Scientist: An exposed leucine juts from a helix just past a run of acidic residues. It marks our site on the target, the sporulation initiation factor Spo0A C-terminal domain-containing protein from an unclassified Anaerotruncus.

The target sequence, possibly just one domain, is: MTETPLQPIYSLKELLRILHISKAYDGYPLLVTAVELAMEDEDRLLRVTKLLYPEIARRHGTSTVCVQKNLRKVIAVCWEHDGKNRIQAISGLCYEQKPTPEIFIGILADYMEKIQRGGKSR

The starting nanobody is: EVQLVESGGGLVQAGGSLGLSCSASGLTISNYFMGWYRQAPGKQREFVARIFLAGLIKYADTVKGRFTISRDNAKNTVYLQMNSLKPEDTAVYYCSSQRSDRVQYWGQGTLVTVSS

Co-folded model of the target and the binder:
């Protein structure tokens, strides 16, 4: 049986679930905002301390130090729980070392952009 | 040693098309924001396009709709397809790689000349 060429559309929440990133972490809502902001303007990933963390901090009523700390924690937890293989599954690429926050957020934002643009993709 | 090598530059008629490529060695392009900048004589180097992986793509307003950036991971190569070329697109085009707002590696450049 050949299904109509519809592909499943993953929400950011589902992507984070696939990466085993728990909603219980303080960094979860910060990461959601980070990915959304990067999708709006990827220049934010080139200047995270000037263009990304301050906006996340403002939206969540916290400090940039807190944003940075909590994002690093969530990424570290993801990496410790087979993150290399999970990142390979969503990106098709093997990252030999834990990505920096800007690269990790970029991988997620890139995936979300592909889903949104490629609703027709094979 | 990291090297970015551009090719495909040349002379083209206004309204025409030209494809540039940038072959990378000594780095894996998926770890970088790969991009293109250009510099016309007497002008500052300006941003043209940038790509991370496949979904995060940005263009300068002056080229949007006319230029397409893409990449091929298997060849470790980035491309810039330039359509509807104008004389003001005349410049040396540079491949770039970066992880911050500072370009970390530059290519040597390839000259594109768009004539009347």
């Amino acid at each position: 049986m050949t299904e109509t060429p519809l592909q499943p559309i993953y929400s950011l929440k589902e992507l984070l679930r696939i990466l085993h990133i728990s909603k219980a972490y303080d960094g979860y809502p910060l990461l959601v905002t980070a990915v959304e902001l990067a999708m709006e303007d990827e220049d934010r990933l080139l200047r995270v301390t000037k263009l990304l963390y301050p906006e996340i901090a403002r939206r969540h009523g916290t400090s940039t130090v807190c944003v940075q700390k909590n994002l690093r924690k969530v990424i570290a937890v993801c990496w410790e729980h087979d993150g290399k293989n999970r990142i390979q599954a969503i990106s098709g690429l093997c990252y030999e070392q834990k990505p920096t926050p800007e690269i990790f957020i970029g991988i997620l934002a890139d995936y979300m952009e592909k889903i949104q643009r490629g609703g027709k993709s094979r | 040693e990291v090297q970015l090598v551009e090719s495909g530059g040349g002379l083209v008629q206004a309204g025409g098309s030209l494809g540039l490529s940038c072959s990378a060695s000594g780095l894996t392009i998926s770890n970088y924001f790969m991009g293109w900048y250009r510099q016309a004589p007497g002008k500052q180097r300006e941003f043209v396009a940038r790509i991370f992986l496949a979904g995060l793509i940005k263009y300068a307003d002056t080229v949007k709709g006319r230029f397409t950036i893409s990449r091929d991971n298997a060849k470790n190569t980035v491309y810039l397809q330039m359509n509807s070329l104008k004389p003001e697109d005349t410049a040396v085009y540079y491949c770039s790689s970066q992880r911050s707002d500072r370009v970390q590696y530059w290519g040597q450049g390839t000259l594109v000349t768009v004539s009347s």

Numbering runs sequentially along each chain, with no antibody scheme. How do the two meet?

Colleague: All the structures and binding outcomes here are computed, not measured. That leucine is the target's Leu46, touched by the binder's Phe33, Arg50, Gln98 and Asp101. The binder's CDR1 also reaches the target's Leu93 and Tyr95, while CDR2 spans from acidic Asp41, Glu42 and Asp43 to the helix bearing Ile103 and Asp110.

Scientist: What happens with the binder's Phe52 to Leu, in CDR2?

Colleague: That mutant is a poorer predicted binder. The ring rests on the target's Ile103, Gly106 and Ile107, whereas leucine only grazes Glu42, Leu45 and Leu46. The binder shifts and loses hydrogen bonds to Tyr95 and Asp110, so in this setting the ring seems to steady the pose. Phe52 stays.

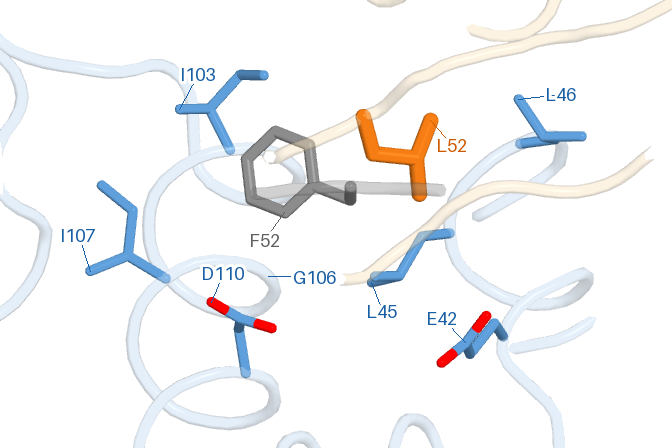
Phe52 to Leu near the target's Leu45, Ile103 and Ile107, with the old side chain gray, the new one orange and target residues blue. Only one of the repeated predictions is pictured each time, with dashes for its possible hydrogen bonds; only those that persist from model to model count as bonds in the text.

Scientist: And Gly55 to Arg with Lys58 to Arg, both in CDR2?

Colleague: The pair is predicted to bind more tightly. Arg55 keeps a backbone hydrogen bond to the target's Asp110, adds a salt bridge to it and lies along Glu113 and Lys114. Arg58 keeps lysine's bridges to Asp41 and Asp43 and adds Glu42. The extra charge pairing plausibly outweighs the nearby positive Lys114 and Arg122, though neither change can take sole credit. This becomes the best design so far.

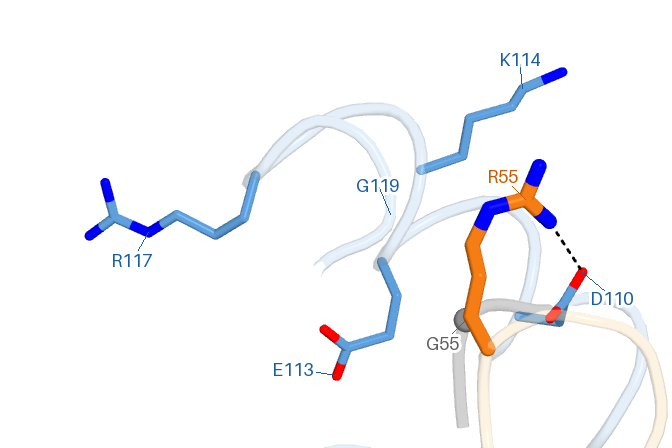
Gly55 to Arg beside the target's Asp110, Glu113 and Lys114.

Scientist: Building on that, what about Ser100 to Pro in CDR3?

Colleague: Predicted binding is about the same. Serine merely brushes the target's Leu46, while proline settles against Leu45, Leu46 and Glu102. The binder's Ser30 loses its hydrogen bond to Tyr95, which may cancel the gain. Ser100 stays.

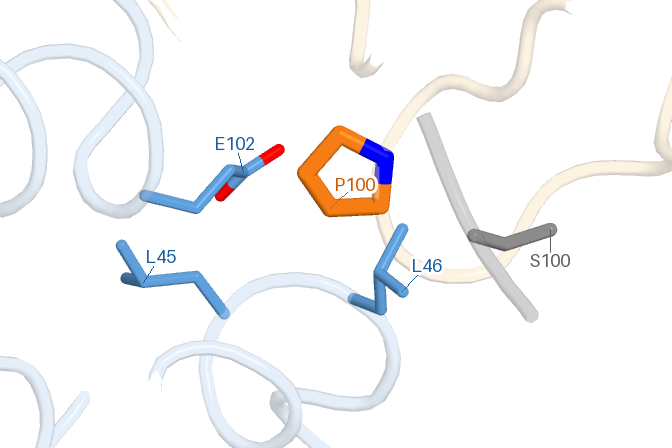
Ser100 to Pro with the target's Leu45, Leu46 and Glu102.

Scientist: Suppose we combine Phe33 to Pro, in CDR1, with Arg58 to His.

Colleague: The result is a much poorer predicted binder than the best design so far. Phe33 covers the target's Leu45 and Leu46, but proline reaches only Leu46. Histidine, shorter than arginine and mostly uncharged, makes none of the salt bridges to Asp41, Glu42 and Asp43. Either loss could be responsible.

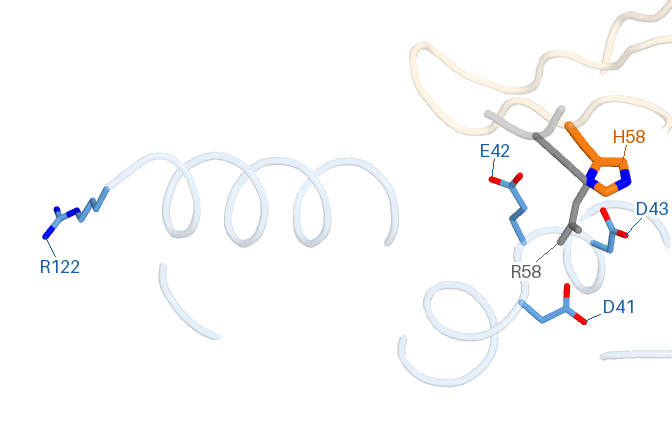
Arg58 to His near the target's Asp41, Glu42 and Asp43.

Scientist: And Phe33 to Val with Arg58 to Asp?

Colleague: This mutant is predicted to bind far more weakly. No reliable pose emerges, so its contacts are unknown. Presumably valine covers the target's leucines less well, and aspartate is repelled by the acidic patch that arginine pairs with.

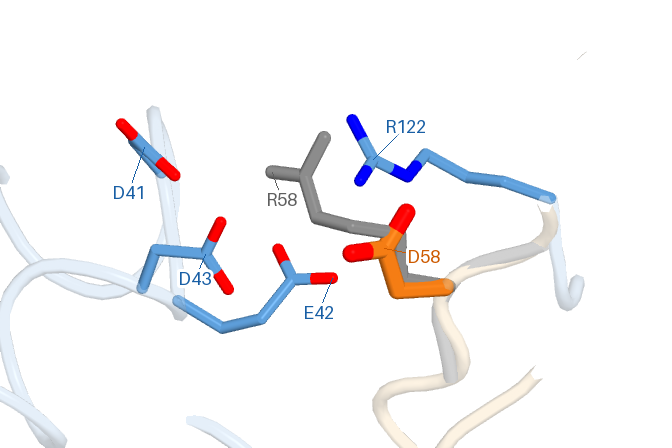
Arg58 to Asp, laid onto the earlier design's pose, by the target's Asp41, Glu42 and Asp43.

Scientist: How does CDR2 take Phe52 to Tyr with Ile57 to Leu?

Colleague: Predicted binding is much weaker. Tyr52 leaves the target's Ile103 and Gly106 for Leu45, and hydrogen bonds to Tyr95 and Asp110 disappear elsewhere. Position 57 hardly meets the target with either side chain, so I suspect the added hydroxyl, though it isn't tested alone.

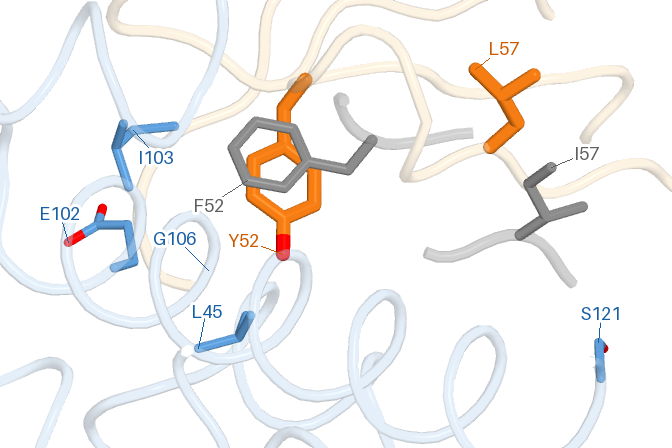
Phe52 to Tyr and Ile57 to Leu, with the target's Leu45, Ile103 and Gly106.

Scientist: What about Phe33 to Tyr, with Arg55 back to Gly?

Colleague: That is a far poorer predicted binder. Tyr33 still covers the target's Leu45 and Leu46, but glycine gives up the salt bridge to Asp110 and the contacts with Glu113 and Lys114. The binder's Arg50 also loses its bridge to Asp43, and Phe52 slides off Ile103. The reversion and the hydroxyl could both contribute.

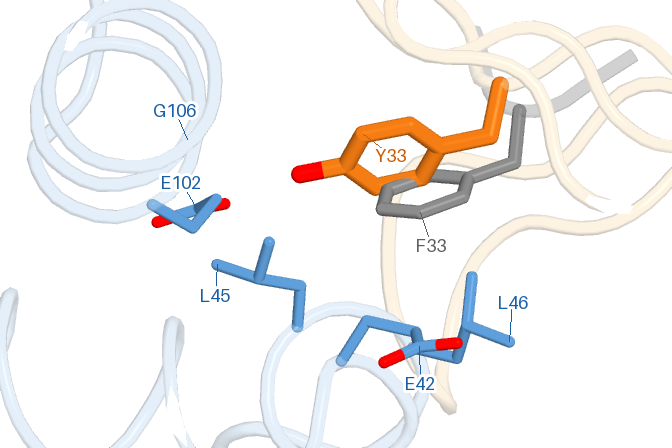
Phe33 to Tyr beside the target's Leu45, Leu46 and Glu102.

Scientist: What does Ser30 to Ala do in CDR1?

Colleague: It leaves predicted binding essentially unchanged. Both residues touch the target's Leu93 and hydrogen-bond to Tyr95 through their own backbone, so the serine hydroxyl looks dispensable. With no gain, Ser30 remains.

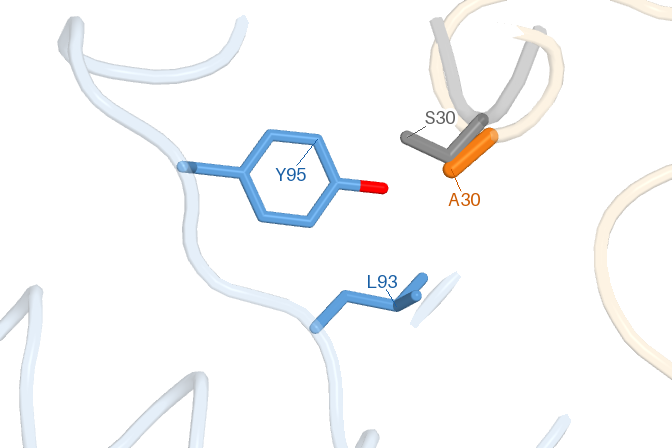
Ser30 to Ala with the target's Leu93 and Tyr95.

Scientist: And Asn31 to Ser in CDR1, plus Arg99 to Tyr in CDR3?

Colleague: Together they make a poorer predicted binder. Asn31 leans on the target's Tyr95, which the shorter serine scarcely reaches. Tyr99 finds Thr100, where arginine makes only glancing contacts nearby, but the binder's framework residue Asn73 leaves Leu93. The new contact apparently doesn't repay the losses.

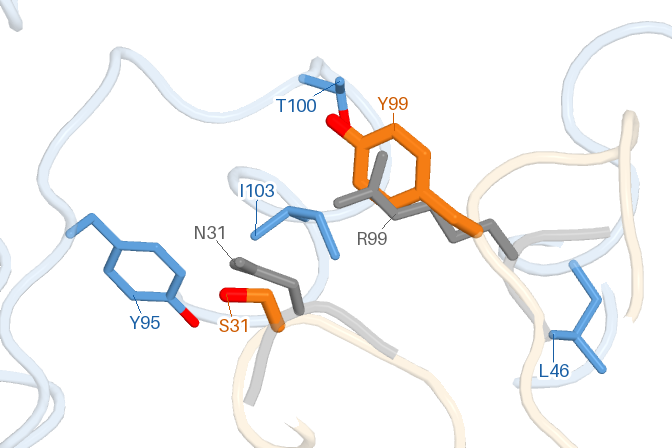
Arg99 to Tyr and Asn31 to Ser, with the target's Tyr95, Thr100 and Ile103.

Scientist: Take Asn31 to Lys with Leu53 to Tyr, in CDR2.

Colleague: The mutant is predicted to bind much more weakly. Lys31 keeps the contact with the target's Tyr95 and adds a hydrogen bond to the Cys94 backbone. Tyr53 stays on Asp110 but trades leucine's contact with Ile107 for Ser91 and Leu93, and the binder's Ser30 loses its bond to Tyr95. The ring may be too bulky to sit where leucine does.

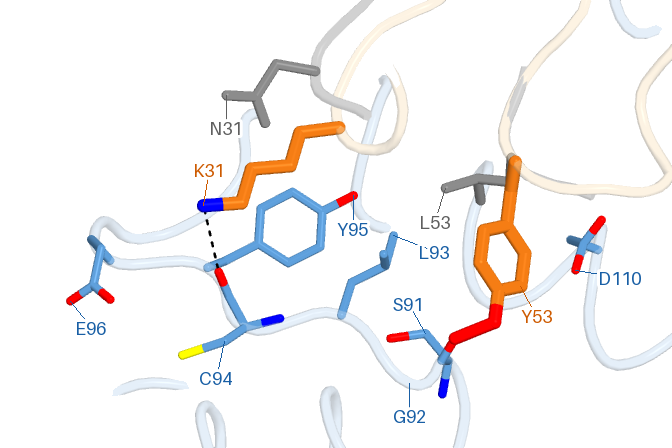
Leu53 to Tyr and Asn31 to Lys, with the target's Leu93, Cys94, Tyr95 and Asp110.

Scientist: What if Phe33 to Leu accompanies Phe52 to Tyr?

Colleague: Predicted binding is far weaker. Leu33 holds the target's Leu46 but lets go of Leu45. Tyr52 hydrogen-bonds to the backbone of Glu102 and Ile103, yet bonds to Tyr95 and Asp110 vanish, as in the other Tyr52 mutant. Satisfying that hydroxyl may pull the neighboring loops out of place.

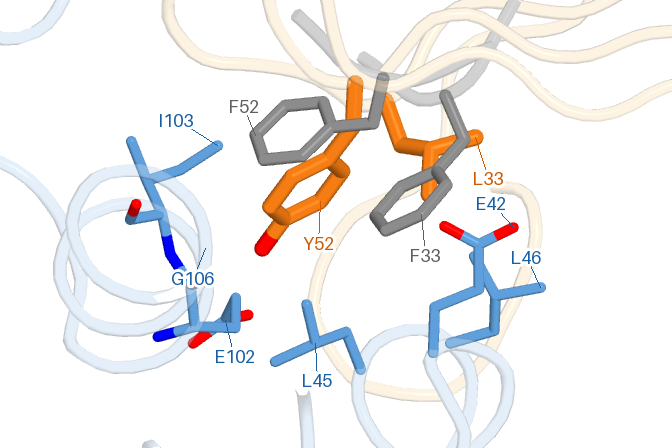
Phe52 to Tyr and Phe33 to Leu, with the target's Leu45, Leu46, Glu102 and Ile103.

Scientist: How about Phe33 to Leu, Arg50 to Lys in CDR2, and Asp101 to Ile in CDR3?

Colleague: A much poorer predicted binder results, with no trustworthy pose. In the best design so far, all three positions contact the target's Leu46, while Arg50 pairs with Asp43 and Asp101 with Arg47. Isoleucine cannot form a salt bridge, but the blame can't be divided among the changes.

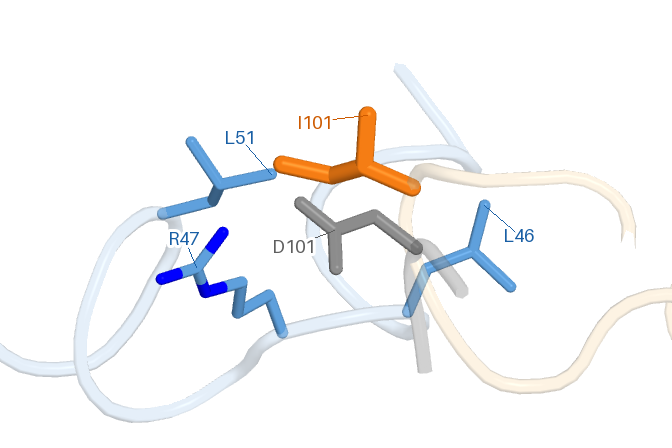
Asp101 to Ile near the target's Leu46, Arg47 and Leu51.

Scientist: And Ser30 to Ile by itself?

Colleague: It is a better predicted binder. Isoleucine keeps the backbone hydrogen bond to the target's Tyr95 and packs against both Leu93 and Tyr95, probably burying nonpolar surface that serine and alanine are too small to cover. The binder's Asn73 leaves Leu93, but Ser100 gains a hydrogen bond to the Leu45 backbone. Ile30 joins both new arginines in the best design so far.

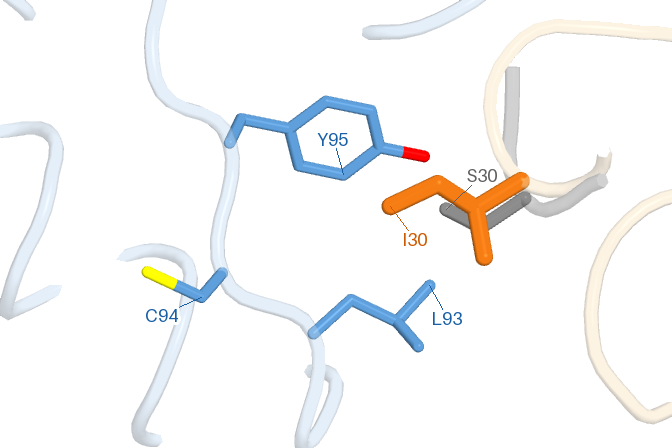
Ser30 to Ile beside the target's Leu93, Cys94 and Tyr95.

Scientist: From there, what about Phe33 to Gly with Arg50 to Lys?

Colleague: That pair is predicted to bind more weakly. Glycine makes no lasting contact in place of the ring on the target's Leu45 and Leu46. Lys50 loses the bridge to Asp43 and only skims Leu46. The binder moves, and Arg55 finds a salt bridge with Glu42, which may soften the loss.

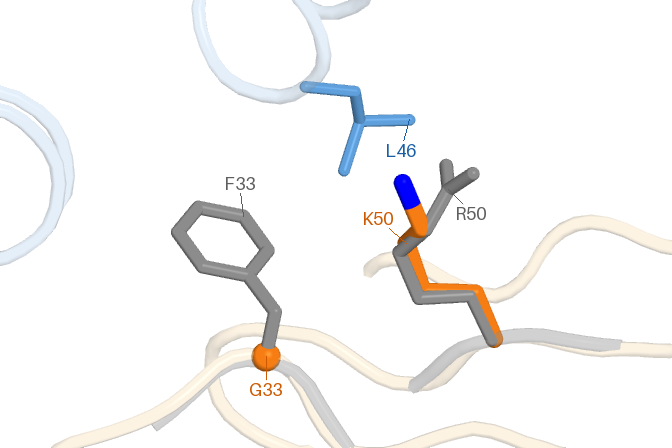
Arg50 to Lys and Phe33 to Gly near the target's Leu46, with the old binder laid onto the new pose.

Scientist: Consider Leu53 to Trp and Leu56 to Ile in CDR2, with Ser100 to Leu.

Colleague: Predicted binding falls a long way. Trp53 trades the target's Gly106 for Leu93 and Tyr95, and Ile56 adds Glu42 to leucine's contacts. The clearest loss is in CDR3, where Ser100 by now hydrogen-bonds to the backbone of Leu45, Leu46 and Val48. Leucine has no hydroxyl to offer and only brushes Glu102, which may account for part of the drop.

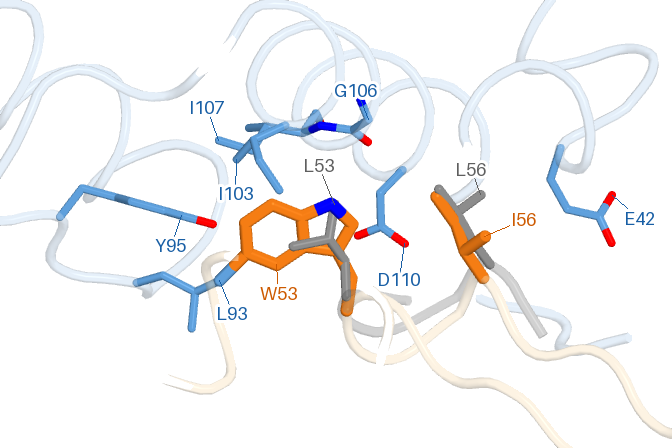
Leu53 to Trp and Leu56 to Ile, with the target's Glu42, Leu93, Tyr95, Ile107 and Asp110.

Scientist: And Phe33 to Leu, Leu53 to Phe and Ser100 to Ala?

Colleague: This too is a far poorer predicted binder. Leu33 misses the target's Leu45, Phe53 loses Asp110, and Ala100 replaces serine's bonds to the Leu46 region with a backbone bond to Glu102. The pose moves and the binder's Arg50 parts from Asp43. With so much disturbed, no single cause stands out.

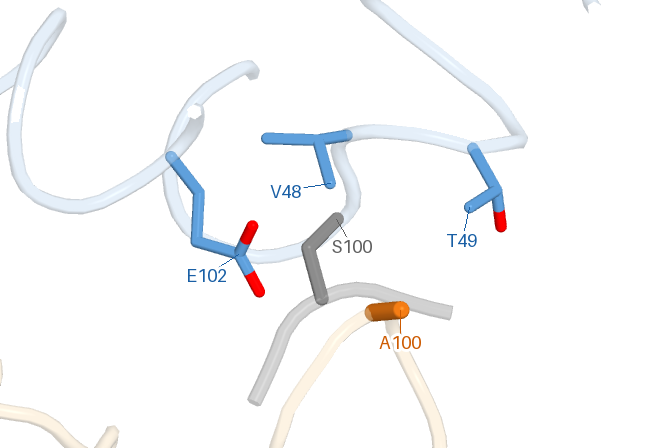
Ser100 to Ala by the target's Val48, Thr49 and Glu102, with the old binder laid onto the new pose.

Scientist: What comes of Phe52 to Leu and Ala54 to Pro in CDR2, with Gln98 to Lys in CDR3?

Colleague: The trio is predicted to bind more tightly, and becomes the best design so far. The contacts explain little. Leu52 keeps the target's Ile103 but drops Leu45, Pro54 loses alanine's backbone bond to Asp110, and Lys98 touches Leu46 as glutamine does. Elsewhere, the binder's Phe33 gains Glu102 and Ser100 bonds to the Arg47 backbone.

Scientist: Yet Phe52 to Leu alone gives weaker predicted binding in the starting design.

Colleague: So its effect may depend on its neighbors, or the other changes may outweigh it. Proline could stiffen the loop, and lysine could suit an acidic surface, but neither is tested separately.

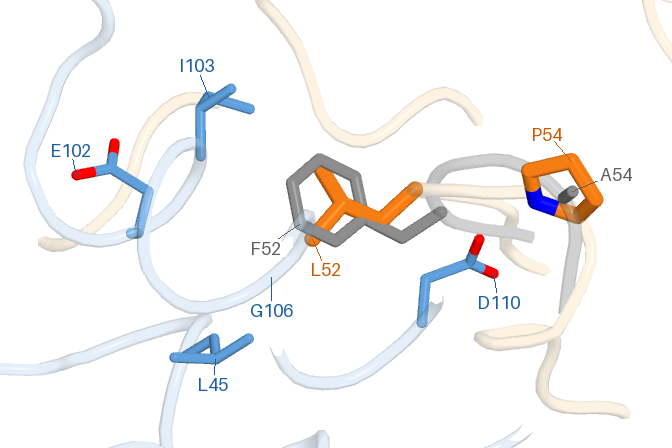
Phe52 to Leu and Ala54 to Pro, with the target's Leu45, Ile103 and Asp110.

Scientist: On that background, what about Phe33 to Ser with Ser100 to Asp?

Colleague: It is a much poorer predicted binder. Ser33 hardly reaches the target's Leu46 and abandons Leu45 and Glu102. Asp100 gains a salt bridge with Arg72, but forfeits serine's bonds to the backbone from Leu45 to Val48 and sits near the like-charged Glu102. CDR1 also loses contacts with Leu93 and Tyr95. One new bridge seems poor compensation.

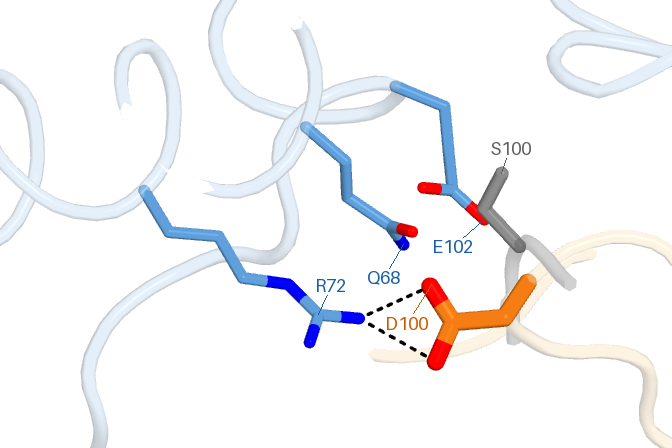
Ser100 to Asp with the target's Gln68, Arg72 and Glu102, the old binder laid onto the new pose.

Scientist: And Ile30 to Arg?

Colleague: The mutant is predicted to bind more weakly. Arginine still touches the target's Tyr95 and hydrogen-bonds to the Cys94 backbone, but loses Leu93 and the backbone bond to Tyr95. The binder's Asn31 also leaves Tyr95. This spot appears to prefer a compact hydrophobic side chain, so Ile30 stays.

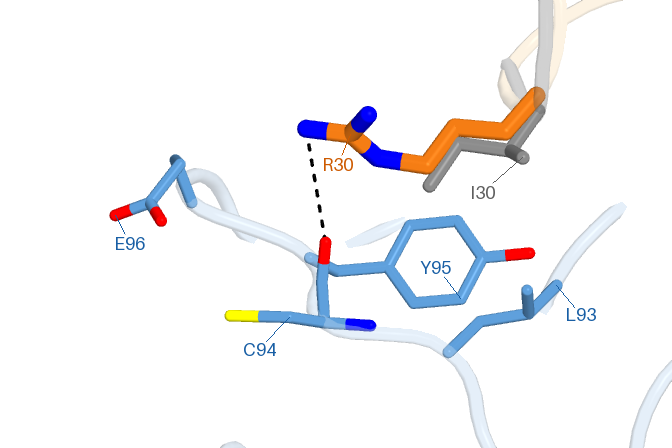
Ile30 to Arg beside the target's Leu93, Cys94 and Tyr95.

Scientist: Which design comes out best overall?

Colleague: The one carrying Ser30 to Ile, Phe52 to Leu, Ala54 to Pro, Gly55 to Arg, Lys58 to Arg and Gln98 to Lys. It is predicted to bind far more tightly than the start, with a confidently modelled interface.

Its sequence is: EVQLVESGGGLVQAGGSLGLSCSASGLTIINYFMGWYRQAPGKQREFVARILLPRLIRYADTVKGRFTISRDNAKNTVYLQMNSLKPEDTAVYYCSSKRSDRVQYWGQGTLVTVSS

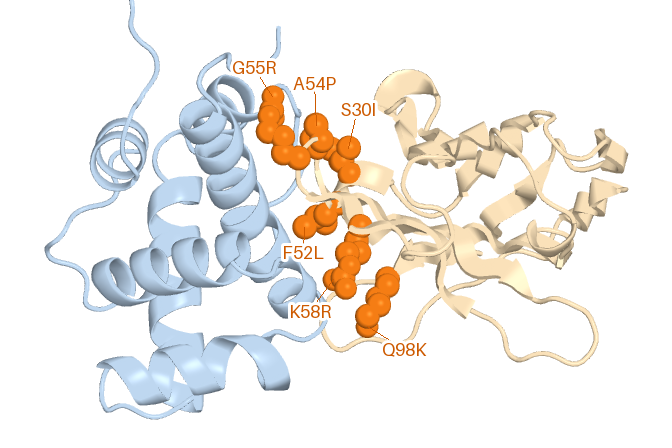
The final complex, with the target pale blue, the binder pale orange and side chains that differ from the start as orange spheres.

Scientist: So what does this target want from a binder?

Colleague: The predictions favor nonpolar packing flanked by charge pairs. The binder's Phe33 covers the target's Leu45 and Leu46, Ile30 fits against Leu93 and Tyr95, and leucines at 52, 53 and 56 line the helix from Ile103 to Asp110. Arginines at 50 and 58 pair with Asp43, and Arg55 with Asp110. In CDR3, the small, polar Ser100 and Asp101 hydrogen-bond to the backbone around Leu46.

The predictions argue against arginine at 30, tyrosine at 52, aromatic rings at 53, giving up the positive charge at 58, and replacing Phe33. All but the first of those warnings come from mutants with several changes, so they are less certain for any single position.